Side-chain replacements in a minibinder against a MerR-type protein

The target is an HTH merR-type domain-containing protein from Oscillospiraceae.

Target sequence: MTIKELEQRLDLPRASIRYYEQEGLLHPGRGANNYRDYTEEDLCTLEKVKLLRQLHLEVDTIRRIQAGELSLKEALDRQLGELSADQTALERSFRVCRALRAEGESYDALDPRPGCRRPSCS

Starting binder sequence: QPFTPLERALVKENMKKPILKRSEKIKVHRKFFKKNPGISKKDRKKLRKFLKENFGFSEKELKKIMGQ

Computed backbone of the complex, before any changes:
């Protein structure tokens, strides 16, 4: 199949598919007129890449998984740790934002030091 | 064809997040050009063509990204 057909089936821009190829995640063959000829195996590979990218795995990490240098389980365990840390940071940001909004302080009165807000200090 | 160093830098910024909405892609590319004001007019023209061909941006979207 052509790059255009692959773009449409994956809902990915050509730049992304070219980047994955250049980073070694994909090795498409050449068709009769020296155009890249993507197979159903190439499509399946890119669907897996897209899924792992949606889970925030880096392209280099995915390449290592494909090479057998890192297991999928190990990669996902690490990613869960990172996502959990991000979730915690976001929850803290929500709490601080709500507290500041409730206090109604002007910008000039804003104290950036994190001190204990009455409901939390994290 | 491999990416030029400048094209690779541009694509890499977009690839830091896994799947971006189109408005987010526009913001990422706009920020790239703001952070890189020293890009020559010749290179900006090449990058405009690159963005159109490889990301499918419209003329209106390219104007938002590059101020053209």
């Amino acid at each position: 199949m052509t790059i255009k057909e692959l773009e449409q089936r994956l809902d990915l821009p050509r730049a992304s598919i070219r980047y994955y190829e250049q980073e070694g995640l994909l090795h498409p063959g050449r068709g009769a007129n020296n155009y890249r000829d993507y197979t159903e195996e190439d499509l399946c590979t890119l669907e897996k890449v897209k899924l792992l990218r949606q889970l925030h795995l880096e392209v280099d990490t995915i390449r290592r998984i494909q090479a057998g240098e890192l297991s999928l389980k190990e990669a996902l365990d690490r990613q869960l740790g990172e996502l959990s840390a991000d979730q915690t940071a976001l929850e803290r940001s929500f709490r601080v934002c709500r507290a500041l909004r409730a206090e109604g302080e002007s910008y000039d009165a804003l104290d950036p030091r994190p001190g204990c807000r009455r409901p939390s200090c994290s | 064809q491999p990416f030029t160093p400048l094209e690779r830098a541009l694509v890499k910024e977009n690839m830091k997040k896994p799947i971006l909405k189109r408005s987010e892609k526009i913001k990422v590319h706009r920020k790239f050009f703001k952070k890189n004001p020293g890009i020559s007019k010749k290179d900006r023209k090449k990058l405009r063509k690159f963005l159109k061909e490889n990301f499918g941006f419209s003329e209106k979207e390219l104007k938002k990204i590059m101020g053209q």

Every structure and change in binding described here is a computed prediction rather than a measurement.

Following the replacement of binder Arg8 with Glu, the complex shows improved predicted binding. Arg8, in helix 1, forms a salt bridge with target Glu23. Glu8 instead hydrogen bonds to target Gln22, and binder Asn54 gains a backbone hydrogen bond to target Arg14. These gains apparently outweigh placing a negative charge near Glu23. This variant becomes the reference, the design on which further replacements are made and judged.

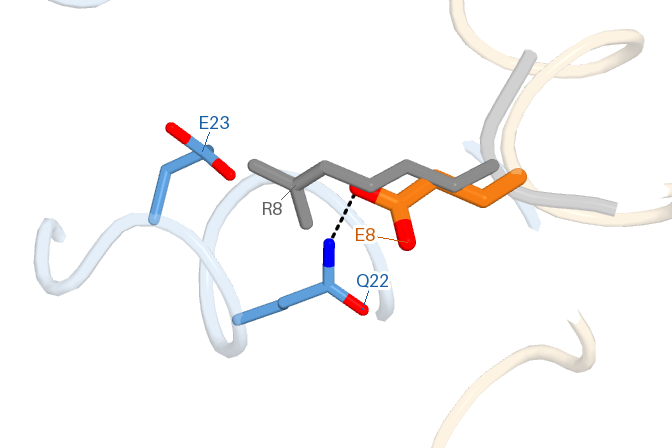
Arg8 to Glu, with the old side chain gray, the new one orange, and target Gln22 and Glu23 blue. In every panel, a dashed line is a polar contact in that particular model; the text follows the consensus of the predictions, so the two can differ.

Let's talk about Gln1 to Ala with Lys17 to Glu, both in binder loops. The pair leaves predicted binding about the same. Position 1 hydrogen bonds to target Arg18 through its backbone, which alanine also supplies, and position 17 only grazes target Arg53 with either charge. Neither replacement is kept.

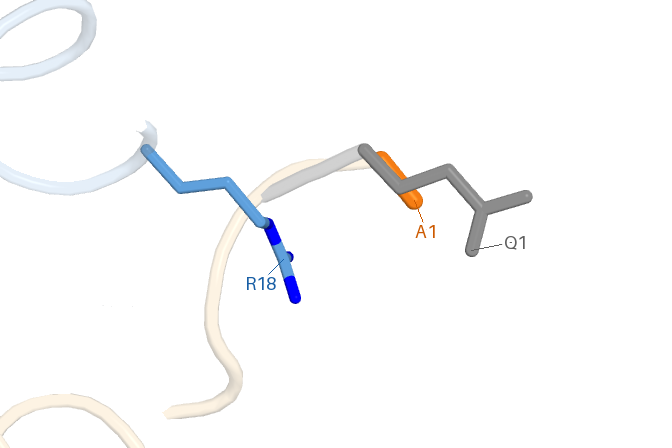
Gln1 to Ala beside target Arg18.

Two changes are made to a binder loop: Lys17 to Asn and Pro18 to Phe. The predicted outcome for binding is a large decline. In the reference, Lys17 brushes target Arg53 and Pro18 rests against target His56, but the variant cannot be placed reliably on the target. The loop may not accommodate a bulky ring, although this pair does not separate the two effects.

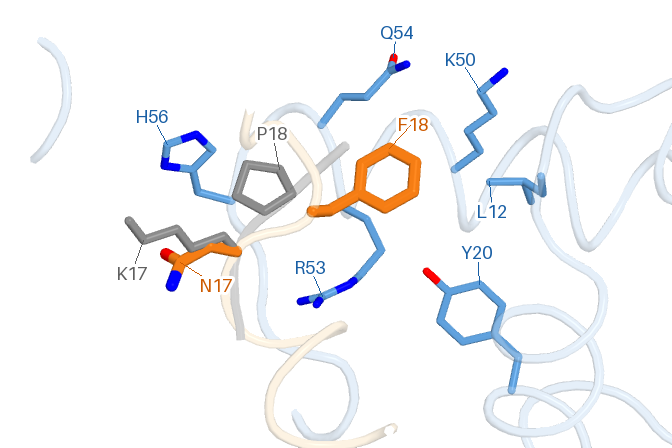
Lys17 to Asn and Pro18 to Phe near target Lys50, Arg53, Gln54 and His56.

Following Phe3 to Met, the complex shows greatly impaired predicted binding. Phe3, in the binder's opening loop, lies against target Arg18, Tyr19 and Gln22. Methionine yields no dependable arrangement of the complex, suggesting that a flexible hydrophobic chain cannot stand in for the flat ring.

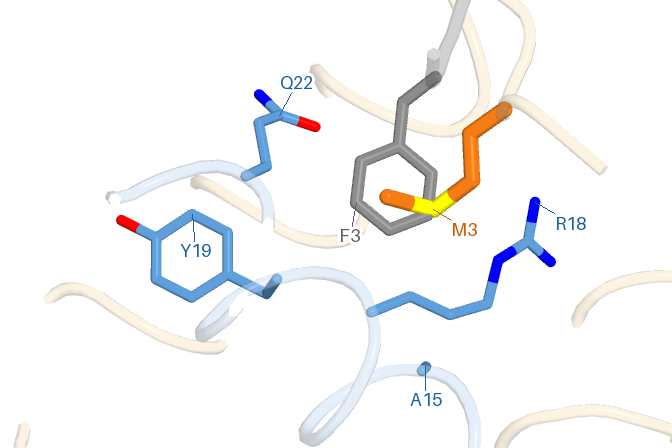
Phe3 to Met among target Ala15, Arg18, Tyr19 and Gln22.

Let's talk about Phe55 to Tyr, in binder helix 3. It is predicted to help binding. Both rings sit against target Pro13 and Ala15, so the contacts do not explain the benefit of the added hydroxyl. The reference now carries Glu8 and Tyr55.

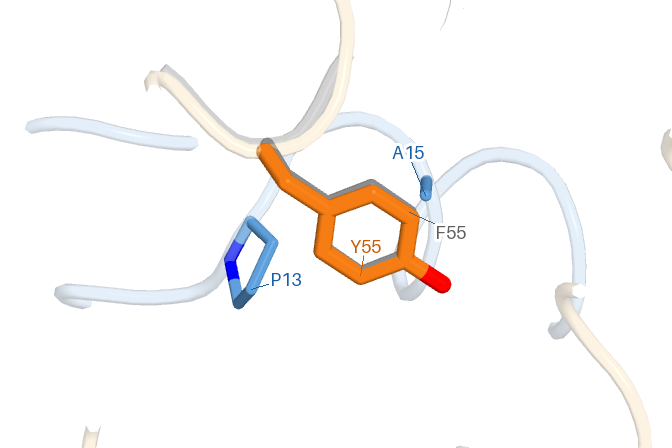
Phe55 to Tyr beside target Pro13 and Ala15.

The binder receives Glu8 to Gln and Asn54 to Asp. The computed outcome is essentially no change in binding. Gln8 keeps the hydrogen bond to target Gln22 without the like charge near Glu23. Asp54, in helix 3, keeps its backbone bonds to target Arg14 and Ala15, adds packing against Arg14, and turns a hydrogen bond with Arg18 into a salt bridge. However, binder Lys12 loses contact with target Tyr19, which may offset the more attractive charges. The reference stands.

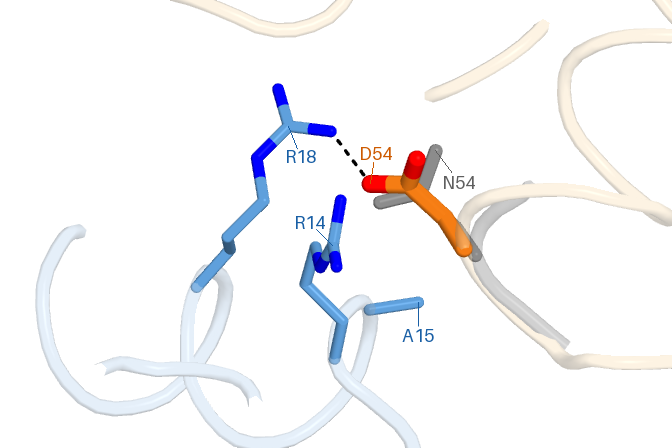
Asn54 to Asp with target Arg14, Ala15 and Arg18.

Following Glu8 to Tyr, modelled binding is about unchanged. The tyrosine gives up the hydrogen bond to target Gln22, but lies against Tyr19 and Gln22 and hydrogen bonds to Glu23. Binder Phe3 trades its packing against Gln22 for a backbone hydrogen bond. Position 8 seems to have several comparable ways of engaging this patch, and Glu8 stays.

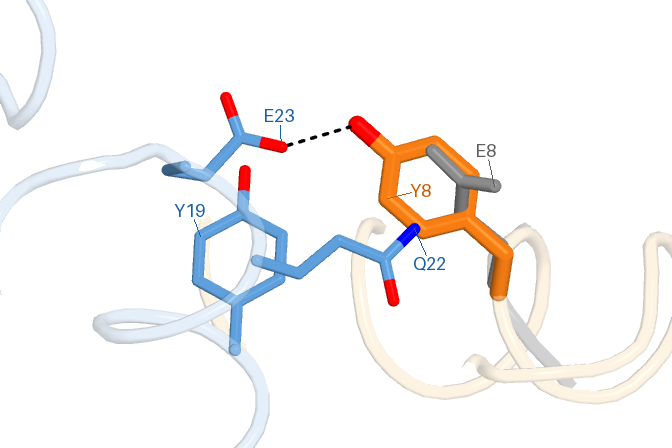
Glu8 to Tyr near target Tyr19, Gln22 and Glu23.

Let's talk about Pro18 to Val. It badly hurts predicted binding. In the current reference, the proline contacts target Arg53 and His56; with valine, the binder's position becomes uncertain. Valine is similar in size, so its branched shape or backbone preferences may be what suits this loop poorly.

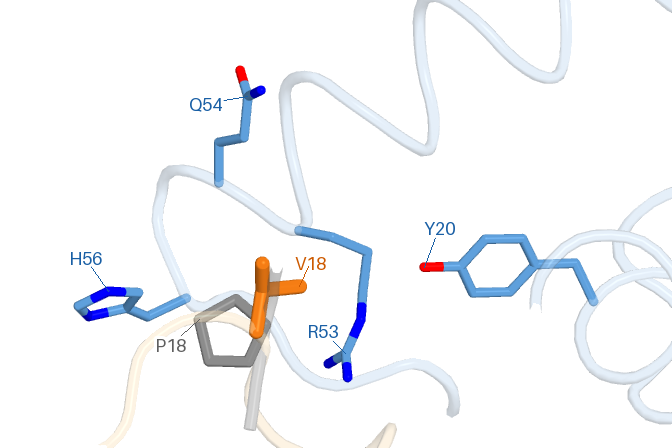
Pro18 to Val near target Tyr20, Arg53, Gln54 and His56.

A change is made at the end of binder helix 1: Lys16 to Arg. The expected outcome for binding is no appreciable change. Both side chains are positive and only skim target Arg53, so little is gained or lost. Lys16 is retained.

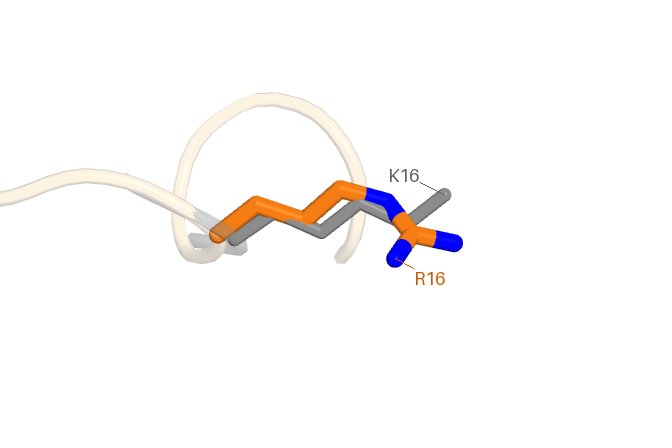
Lys16 to Arg, with no target residue close enough to draw.

Following Met15 to Asp, in binder helix 1, the complex shows impaired predicted binding. Methionine nestles against target Ser16, Tyr19 and Tyr20, with a backbone hydrogen bond to Arg53. Aspartate keeps all but the Ser16 contact and adds a hydrogen bond to Tyr20 and a salt bridge to Arg53, while binder Pro18 loses contact with target His56. The new polar bonds probably fail to repay the cost of taking a charge out of water and losing hydrophobic packing.

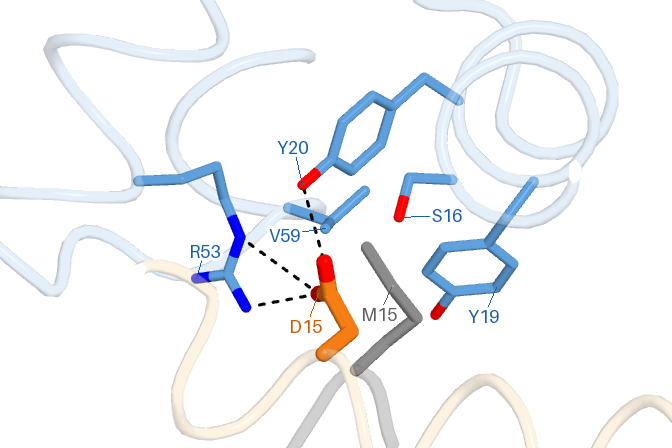
Met15 to Asp among target Ser16, Tyr19, Tyr20 and Arg53.

Let's talk about Phe3 to Leu. It is predicted to hurt binding severely. Without the ring that covers target Arg18, Tyr19 and Gln22, no trustworthy complex emerges. As with methionine, hydrophobic character alone appears insufficient.

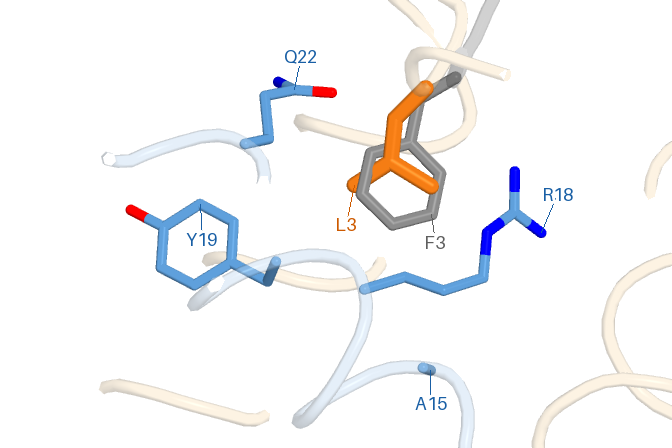
Phe3 to Leu among target Ala15, Arg18, Tyr19 and Gln22.

A change is made to the binder: Asn54 to Trp. The outcome is a steep decline in predicted binding. Tryptophan spreads over target Arg14, Ala15 and Arg18, and binder Ile19 gains contact with target Arg53. Yet the hydrogen bond to Arg18 and the backbone bond to Arg14 disappear, leaving only the one to Ala15. Here, well-placed polar bonds seem to be worth more than extra packing.

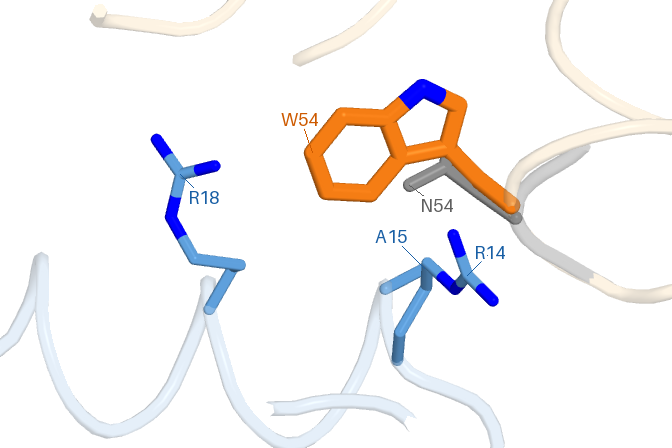
Asn54 to Trp with target Arg14, Ala15 and Arg18.

Following Val11 to Phe, computed binding is far poorer. Valine, in binder helix 1, sits against target Tyr19, whereas the variant has no reliable placement. A plausible reading is that this space fits a small side chain and a ring crowds it.

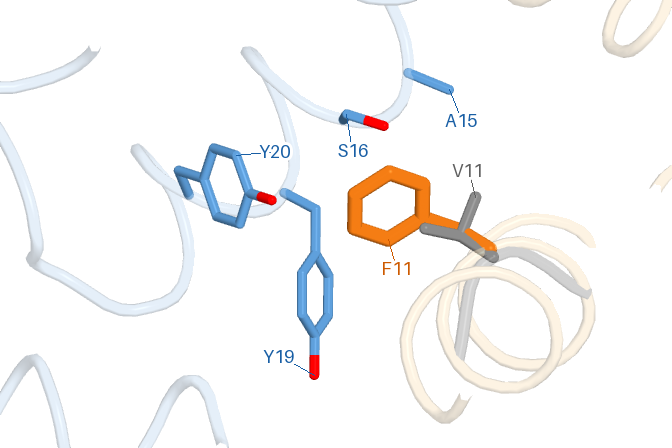
Val11 to Phe, laid onto the earlier design's pose, with target Ala15, Ser16, Tyr19 and Tyr20.

Let's talk about Gln1 to His with Glu53 to Ile. Together they make little difference to predicted binding. His1 preserves the backbone hydrogen bond to target Arg18, and position 53, in binder helix 3, hardly reaches target Arg14 before or after. Both side chains look peripheral, and neither replacement is carried forward.

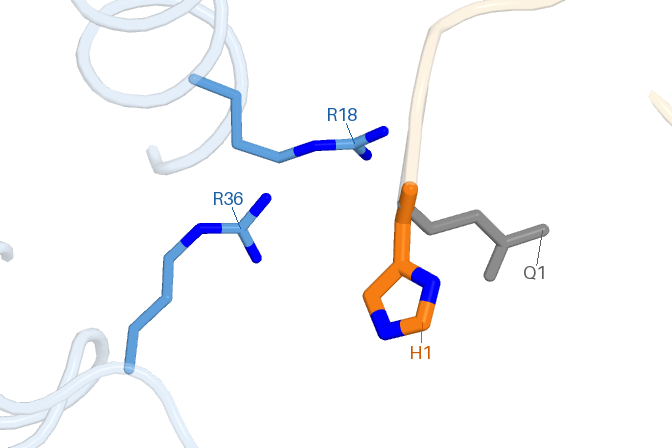
Gln1 to His near target Arg18 and Arg36.

The binder receives Pro18 to Tyr. The modelled outcome is a large decline in binding. Proline's fit against target Arg53 and His56 gives way to an ill-defined complex. An aromatic ring here is thus enough to do harm without any replacement at position 17.

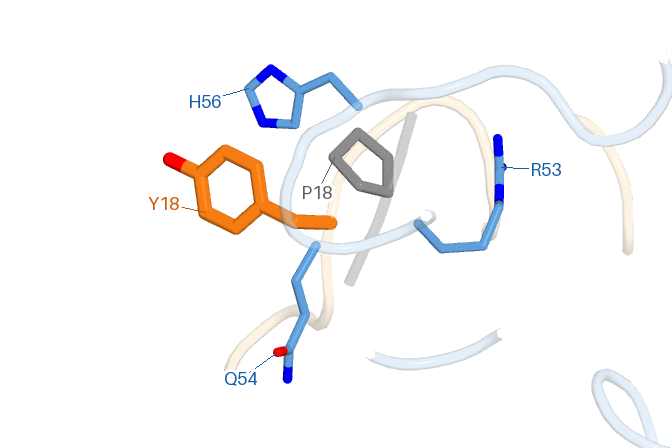
Pro18 to Tyr near target Arg53, Gln54 and His56.

Following Phe3 to Asp and Lys17 to Trp, predicted binding is sharply impaired. In the reference, Phe3 covers target Arg18, Tyr19 and Gln22, and the Lys17 backbone hydrogen bonds to target Arg53. The variant cannot be positioned with confidence. Losing the Phe3 ring could be enough, given the single replacements there, but Trp17 may contribute.

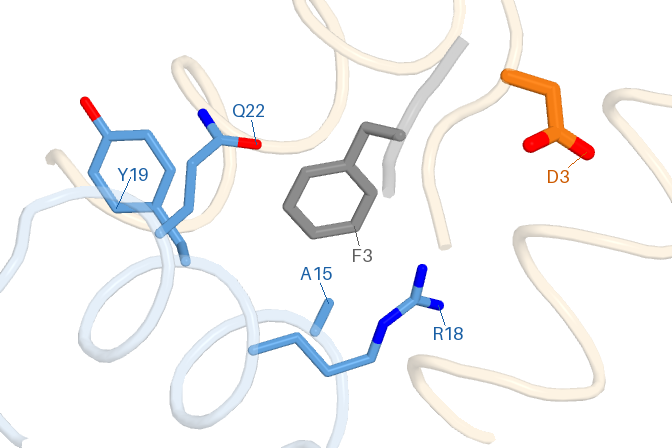
Phe3 to Asp, laid onto the earlier design's pose, with target Ala15, Arg18, Tyr19 and Gln22.

Let's talk about Phe3 to Ile with Glu53 to Asp. The pair greatly hurts expected binding, and leaves no convincing model of the complex. Since Glu53 only brushes target Arg14, suspicion falls mainly on removing the ring from target Arg18, Tyr19 and Gln22, though the effects are not isolated.

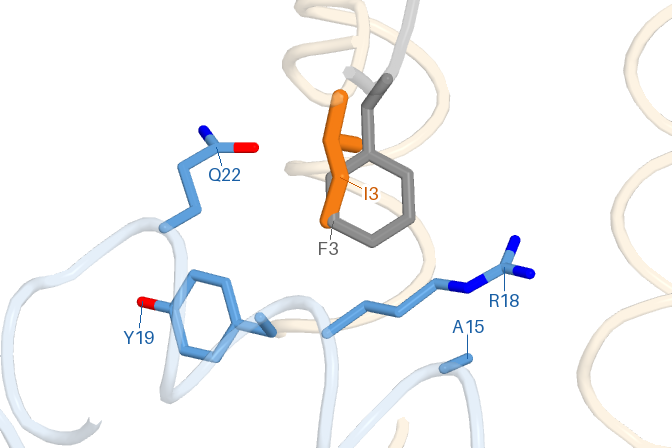
Phe3 to Ile among target Ala15, Arg18, Tyr19 and Gln22.

Two changes are made to the binder: Pro18 to Gly and Lys25 to Met. The predicted outcome for binding is an improvement. Gly18 leaves target His56 and only grazes Arg53, while neighboring binder Ile19 gains packing against Arg53. In helix 2, Met25 settles against target Pro13, which lysine scarcely reaches. Glycine may let the loop adjust, and methionine may better suit the nonpolar proline ring, but neither can be credited alone. Both are kept.

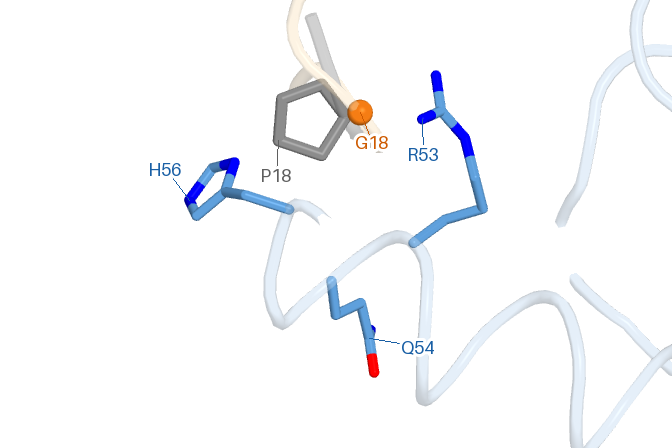
Pro18 to Gly near target Arg53, Gln54 and His56.

This last variant is the best overall, with far better predicted binding than the starting design and a confidently modelled interface. It carries Arg8 to Glu, Pro18 to Gly, Lys25 to Met and Phe55 to Tyr.

Final binder sequence: QPFTPLEEALVKENMKKGILKRSEMIKVHRKFFKKNPGISKKDRKKLRKFLKENYGFSEKELKKIMGQ

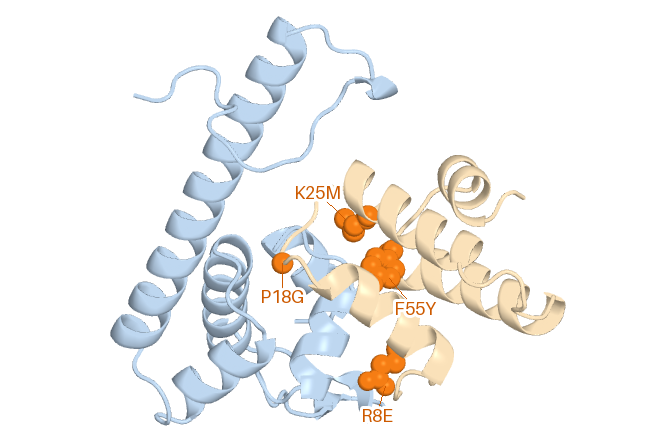
The whole final complex, with the target pale blue, the binder pale orange, and side chains that differ from the start as orange spheres.

The predictions favor a binder that covers the target's helical surface around Tyr19 with well-fitted hydrophobic side chains: phenylalanine at binder position 3, a small valine at 11 and methionine at 15, with Lys12 alongside. Binder Ile19 extends the packing to target Lys50, Arg53 and Gln54, while Tyr55 and Met25 meet target Pro13. Position 54 is best served by a compact polar residue, asparagine or possibly aspartate, that engages target Arg18 and preserves backbone bonds to Arg14 and Ala15. At position 8, glutamate is preferred to arginine, and tyrosine does about as well as glutamate. Position 18 accepts proline or, at least alongside Met25, glycine.

The predictions disfavor nonaromatic replacements at binder position 3, bulky rings at 11, 18 and 54, valine at 18, and aspartate at 15. The replacements tried at the peripheral positions 1, 16, 17 and 53 offer no evident gain. Overall, modelled binding appears to depend more on side-chain fit and preserved hydrogen bonds than on added salt bridges.